Mutating a minibinder against a Fis family transcriptional regulator

The target was a Fis family transcriptional regulator from Nitrobacteraceae, or possibly one domain of it.

Target sequence: MAQDSQNSSVHALELPPLNPATTPNEVVPFLIGSTVGEIERELVLQTLVRCGGNRTRAARVLGVSVRTLRNKIRQYSSDGVEVPAHS

Starting minibinder: SEEEERRRLIREARRLLRRISRIADRIYREGPGVAEELAARMLANQFIVNVAFARYVRERASPEALRRLLALLEQVIRIGESLLEEVRRRRAA

The predicted pose of the binder on its target:
Amino acid sequence: MAQDSQNSSVHALELPPLNPATTPNEVVPFLIGSTVGEIERELVLQTLVRCGGNRTRAARVLGVSVRTLRNKIRQYSSDGVEVPAHS
Amino acid sequence: SEEEERRRLIREARRLLRRISRIADRIYREGPGVAEELAARMLANQFIVNVAFARYVRERASPEALRRLLALLEQVIRIGESLLEEVRRRRAA
């Protein structure tokens, strides 16, 4: 493992303890430190799951064109991310 | 080696994340009409840990940090199992 003399090996923020009472309104503080792209990817993927993998419906829900969504999915797949099948 | 350990912990985290996804799907399917707020809670937890995992991979988190993430994923599984039990209690009532 490479050591970084200026920083410890990881800059990830420690996540606070989760509990069953965590609501959607409390999600944003836990996302501080993540990139917009990482957050967007999770939203896109979860939207696809709820749409049964239907790219056209997911694009409408997400407010993007089908072409834009397909480009995002292609990029996620090339990055090794599991993308919901069935479309 | 440390890189081999890191890869192993990442594979384990992915396994736990898939389990979290299955629990979330069950709550989402079984909750309409009785437990929509519980489904929202589980989806929020799922969202948080999926995004955190992506960040840890991007930042090349150490094995120590990944072990802490695994502990958090196990906590989310326990939360999800508890929420699913509550969904089922409400449906039976």

All structures and binding outcomes here were predicted by computation, and none was measured.

The first round paired R58N with A61F and came out far behind the starting design in the prediction. The binder's Arg58 had formed a salt bridge with target Glu38, while its loop residue Ala61 had no stable partner. The variant could not be placed reliably on the target. Losing the charge pair was a plausible cause, though the two mutations were not separated.

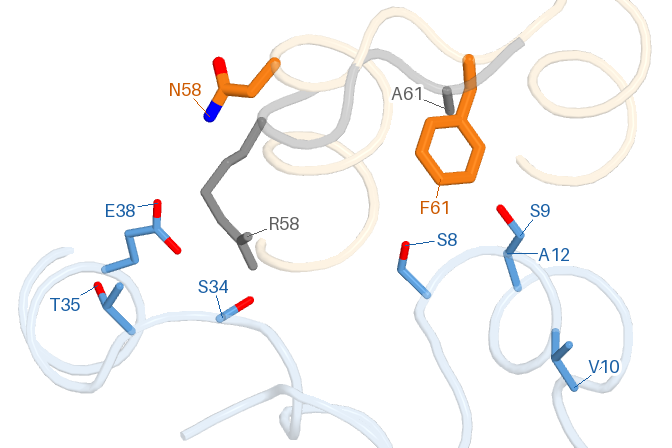
R58N and A61F near target Ser34, Thr35 and Glu38, with old side chains gray, new ones orange and target residues blue. In every panel, a dashed line is a polar contact in that particular model; the description keeps to bonds found in a majority of the models.

Round two, N45H, came out ahead in the prediction. On the binder's second helix, Asn45 had touched only target Leu18. Histidine kept that contact, reached Pro20 and Thr22 in the same target loop, and hydrogen bonded to the backbone of Asn19. Its larger, flat ring probably fitted the loop better. This design became the template, the running best on which further mutations were made.

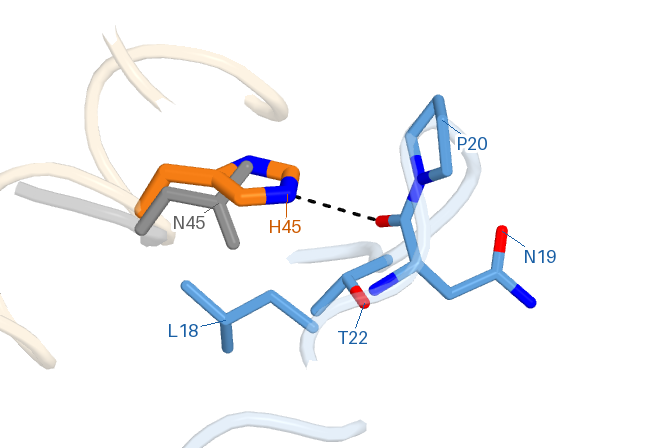
N45H beside target Leu18, Asn19, Pro20 and Thr22.

Next came F47Y with N50D, which fell far behind in the prediction, leaving no dependable binding position. The binder's Phe47 had nestled among target Leu31, Ile39, Glu42 and Leu43, and its Asn50 had hydrogen bonded to that glutamate. A hydroxyl in a mostly greasy patch could have been costly, as could one acid facing another.

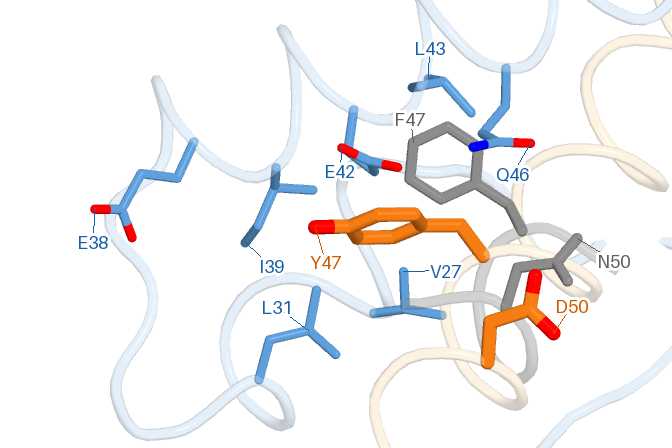
F47Y and N50D with target Leu31, Ile39, Glu42 and Leu43.

With F47K and Q75F, round four also landed far behind in the prediction. No convincing complex emerged, so only the old contacts offered clues. Lysine would have brought a charge to the hydrophobic site of binder Phe47, while phenylalanine could not replace the hydrogen bond from Gln75, on the binder's third helix, to the backbone of target Leu18.

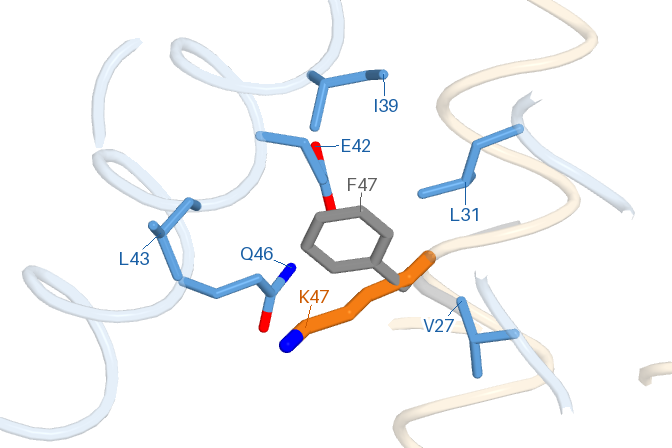
F47K laid onto the earlier design's pose, near target Leu31, Ile39, Glu42 and Leu43.

Round five combined A54W and R55S, and the prediction put it far behind, without a reliable docking arrangement. The binder's Ala54 had rested against target Glu38, where tryptophan may have been too bulky. Its Arg55 had hydrogen bonded to the backbone of target Leu13 and Ile32, a span that serine was probably too short to cover.

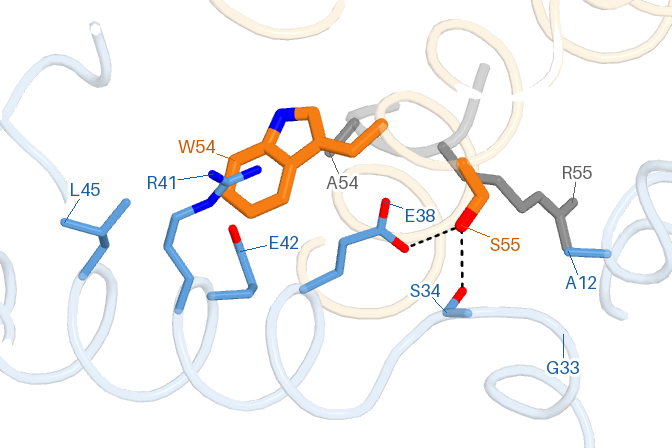
A54W and R55S near target Gly33, Ser34, Glu38 and Glu42.

L72Y, tried alone, came out behind in the prediction. On the binder's third helix, Leu72 had lain against target Leu15 and Leu18. Tyrosine kept both and added packing and a backbone hydrogen bond at target Pro16. Elsewhere, some contacts formed, but binder His45 lost target Leu18 and binder Ile48 lost target Leu15. Accommodating the ring may have cost more than its new bond returned.

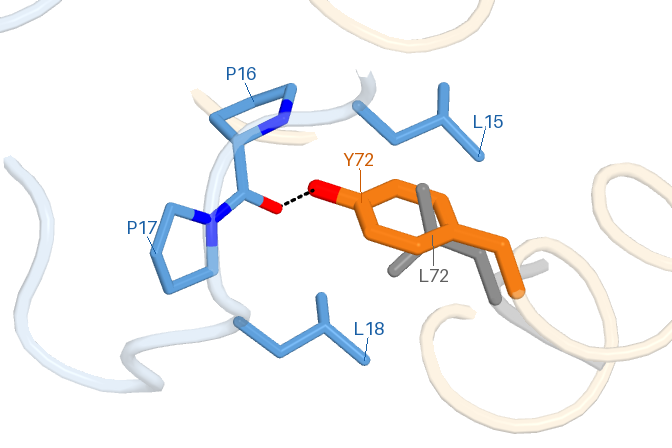
L72Y alongside target Leu15, Pro16, Pro17 and Leu18.

In round seven, Y56F and Q75R finished about level with the template in the prediction and were not kept. Without the hydroxyl, binder residue 56 traded a hydrogen bond to the backbone of target Leu15 for packing against target Leu13 and Leu15. The binder's Arg75 bonded to the backbone of target Leu18 as glutamine had. Gains and losses seemed to balance.

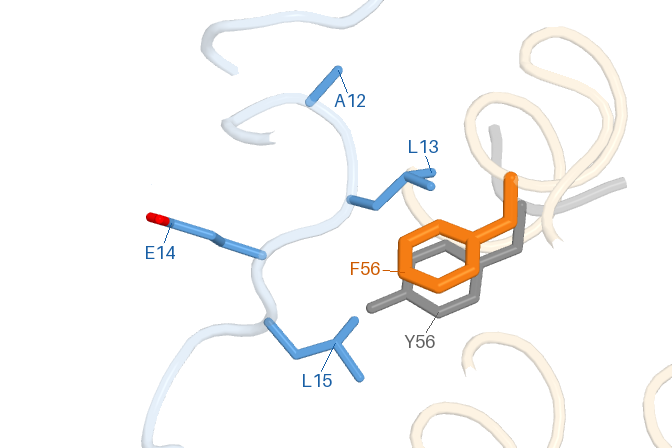
Y56F beside target Ala12, Leu13, Glu14 and Leu15.

H45Q with Y56K likewise made little difference to the prediction, and the template stayed. Neither new side chain held a steady contact, so the binder gave up hydrogen bonds to the backbone of target Asn19 and Leu15, along with the histidine's packing. The contacts did not explain why this was tolerated.

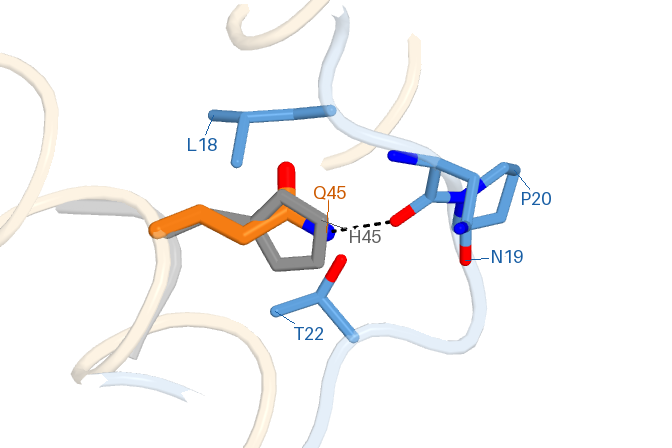
H45Q with target Leu18, Asn19, Pro20 and Thr22.

Round nine, A44V with F47Y, came out far behind in the prediction and gave no trustworthy complex. The binder's Ala44 had only grazed target Thr22, Thr23, Pro24 and Val27, though a branched valine might still have crowded them. Suspicion also fell on binder position 47, since all three variants replacing its phenylalanine had lost their footing, but each carried a second mutation.

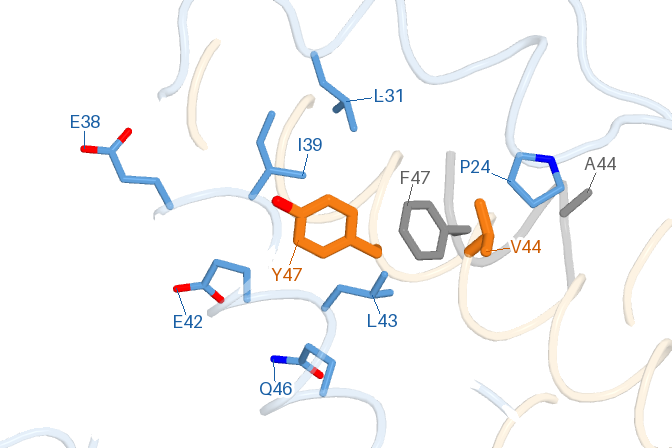
A44V and F47Y near target Pro24, Leu31, Ile39 and Leu43.

The single mutation R58K dropped the design far behind in the prediction. The binder's Arg58 had lain against target Thr35 and Glu38, forming a salt bridge with the latter. Lysine kept the charge, yet the binder no longer had a well-defined position. This suggested that the site needed arginine's reach or its flat, hydrogen-bonding guanidinium group, which would also fit round one.

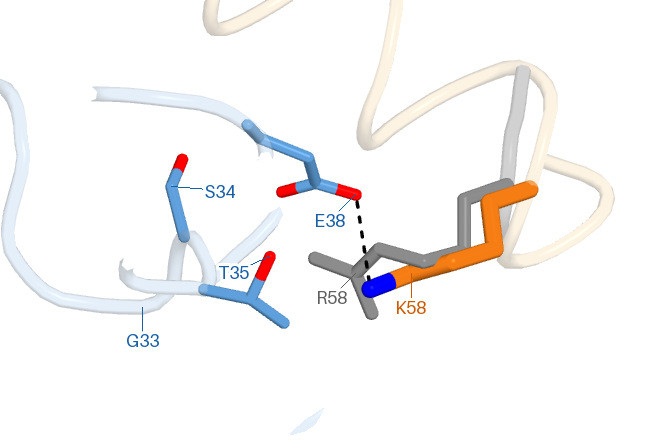
R58K beside target Gly33, Ser34, Thr35 and Glu38.

Round eleven brought A71V and L72Q, and the pair came out ahead in the prediction. Binder position 71 had no lasting target contact before or after. The binder's Gln72 still touched target Leu15 and now hydrogen bonded to the backbone of target Leu15 and Leu18. A flexible amide may have suited this loop better than leucine or tyrosine, although valine could have contributed indirectly. Both mutations joined the template.

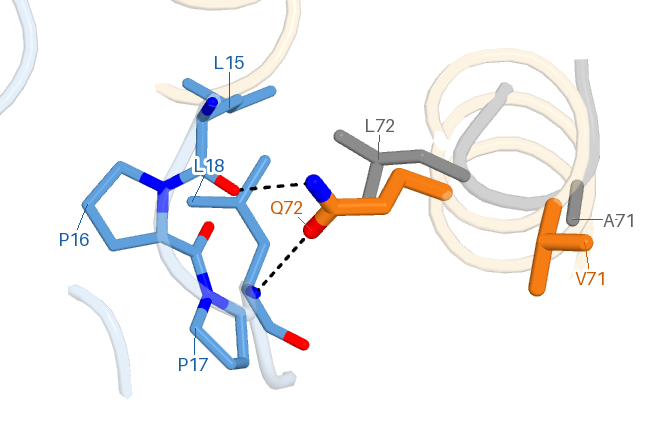
A71V and L72Q with target Leu15, Pro16, Pro17 and Leu18.

H45E and R68G together fell behind that new template in the prediction, and the binder shifted on the target. Its Glu45 kept target Leu18 but lost Thr22 and the backbone bond to Asn19. Glycine removed the salt bridge from binder Arg68 to target Glu14 and may have loosened the third helix. Either mutation could have been responsible.

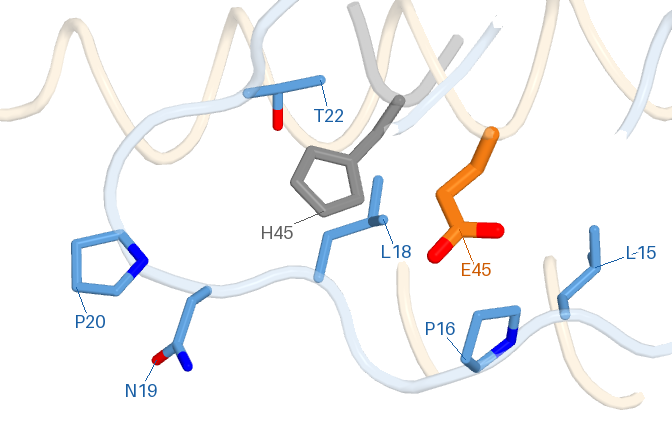
H45E near target Leu18, Asn19, Pro20 and Thr22.

In round thirteen, A52F with Q75H moved ahead in the prediction. The binder's Ala52 had reached only target Leu15, whereas phenylalanine also met target Glu14 and Phe30, plausibly filling spare room with hydrophobic surface. Binder Gln75 had by now been barely brushing target Leu18, and histidine restored the hydrogen bond to that backbone. The gain belonged to the pair, and it came even though binder Gln72 lost its bonds to the target backbone. Both mutations were carried forward.

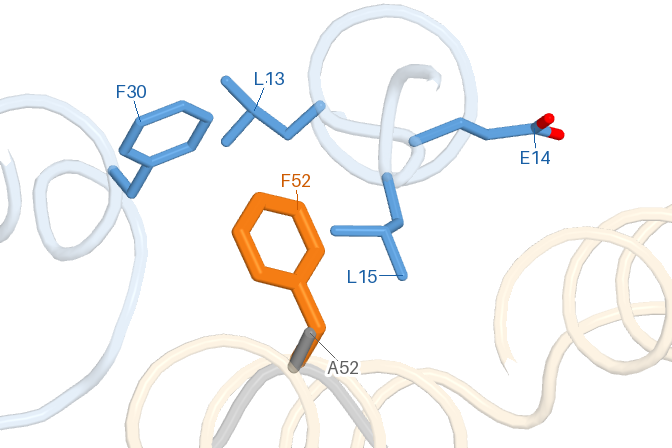
A52F among target Leu13, Glu14, Leu15 and Phe30.

For V51R with R55Q, the prediction placed the design far behind and found no credible binding position. The binder's Val51 had sat against target Leu31, Ile39 and Glu42, a largely nonpolar spot probably too tight for arginine. Its Arg55 had hydrogen bonded to target Ser34 and the backbone of target Leu13 and Phe30, a network that the shorter glutamine was unlikely to maintain.

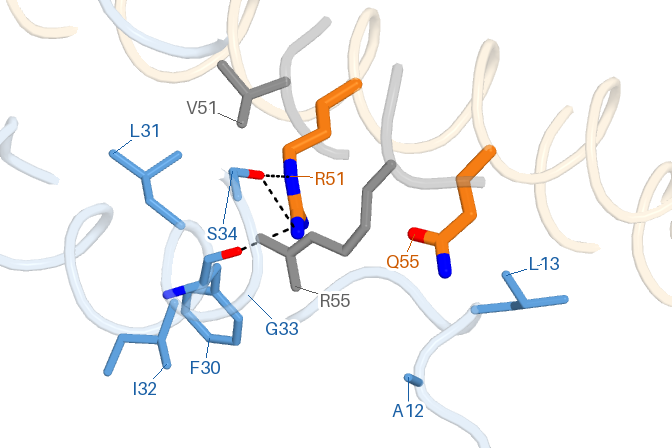
V51R and R55Q with target Leu13, Phe30, Leu31 and Ser34.

R41N on its own came out far behind in the prediction. On the binder's second helix, Arg41 had stretched along target Ala21, Thr22 and Thr23. Asparagine instead hydrogen bonded to the backbone of target Pro20 and Thr22. Meanwhile, binder Ala44 lost target Thr23 and Pro24, and binder Arg58 lost its bond to the backbone of target Gly33. The new bonds apparently could not make up for the lost packing.

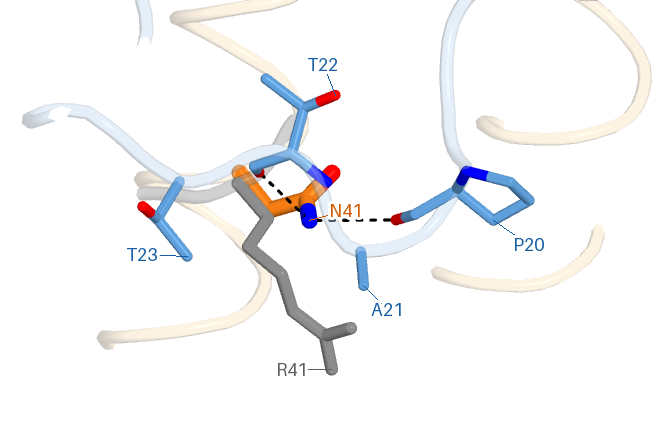
R41N beside target Pro20, Ala21, Thr22 and Thr23.

Round sixteen tested L69N, which trailed the template in the prediction. From the binder's third helix, Leu69 had pressed against target Leu15, which asparagine scarcely reached. Binder Phe52 also parted from target Phe30, and binder Gln72 from target Leu15 and Pro16. The leucine seemed to support a whole cluster of neighboring contacts.

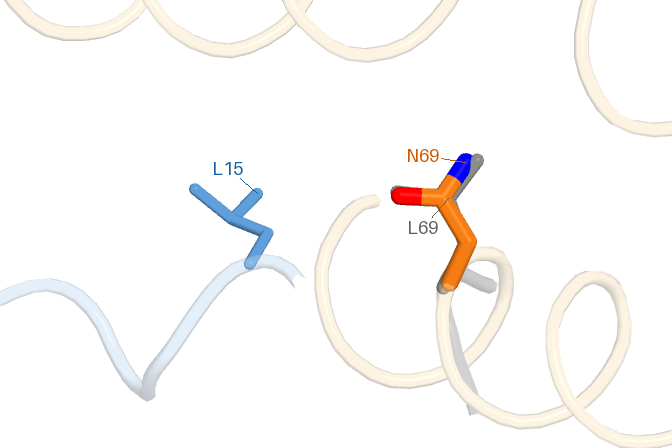
L69N next to target Leu15.

A44Y with L69Y came out far behind in the prediction. Binder residue 44 exchanged target Thr23 and Pro24 for Val27, while binder residue 69 lost its hold on target Leu15. The binder shifted, its Ala40 leaving target Pro24 and its Arg41 leaving target Ala21 and Thr22. One or both rings were probably too large for the original fit.

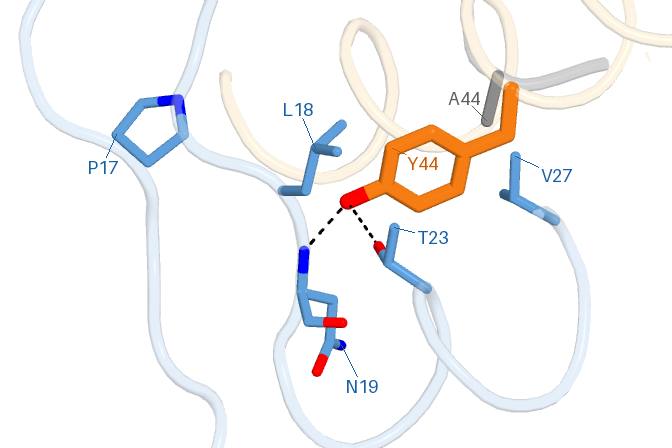
A44Y with the old binder laid onto the new pose, near target Leu18, Thr23 and Val27.

The best design overall was therefore the template from round thirteen. Carrying N45H, A52F, A71V, L72Q and Q75H, it came out far ahead of the start in the prediction, with a confidently modelled interface.

Final sequence: SEEEERRRLIREARRLLRRISRIADRIYREGPGVAEELAARMLAHQFIVNVFFARYVRERASPEALRRLLVQLEHVIRIGESLLEEVRRRRAA

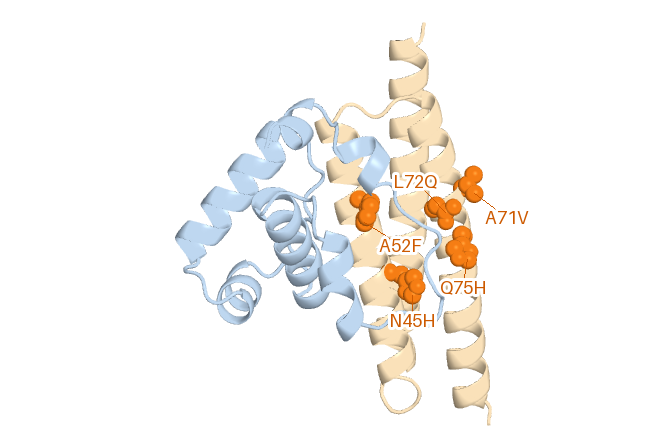
The final complex, with the target pale blue, the binder pale orange and side chains that differ from the start as orange spheres.

So what did this target want? The predictions favored a hydrophobic center on the binder's second helix, with Phe47 and Val51 against target Leu31 and Ile39, and binder Ile48 and Phe52 against target Phe30. Around it they favored long arginines: binder Arg41 along target Ala21 to Thr23, binder Arg55 on the target backbone, and binder Arg58 at target Glu38. Target Leu15 was best served by leucine at binder position 69, and the following target loop by moderately sized polar side chains, the binder's His45, Gln72 and His75. Single mutations supported the choices at binder positions 41, 45, 58 and 69, while the others rested on pairs or contacts alone.

The predictions argued against shortening those arginines, even to lysine at position 58. More tentatively, they disfavored polar groups at binder positions 47 and 51, acids at 45 and 50, and large rings at 44, 54, 69 and 72. An added hydrogen bond was no guarantee of better predicted binding when the surrounding packing suffered.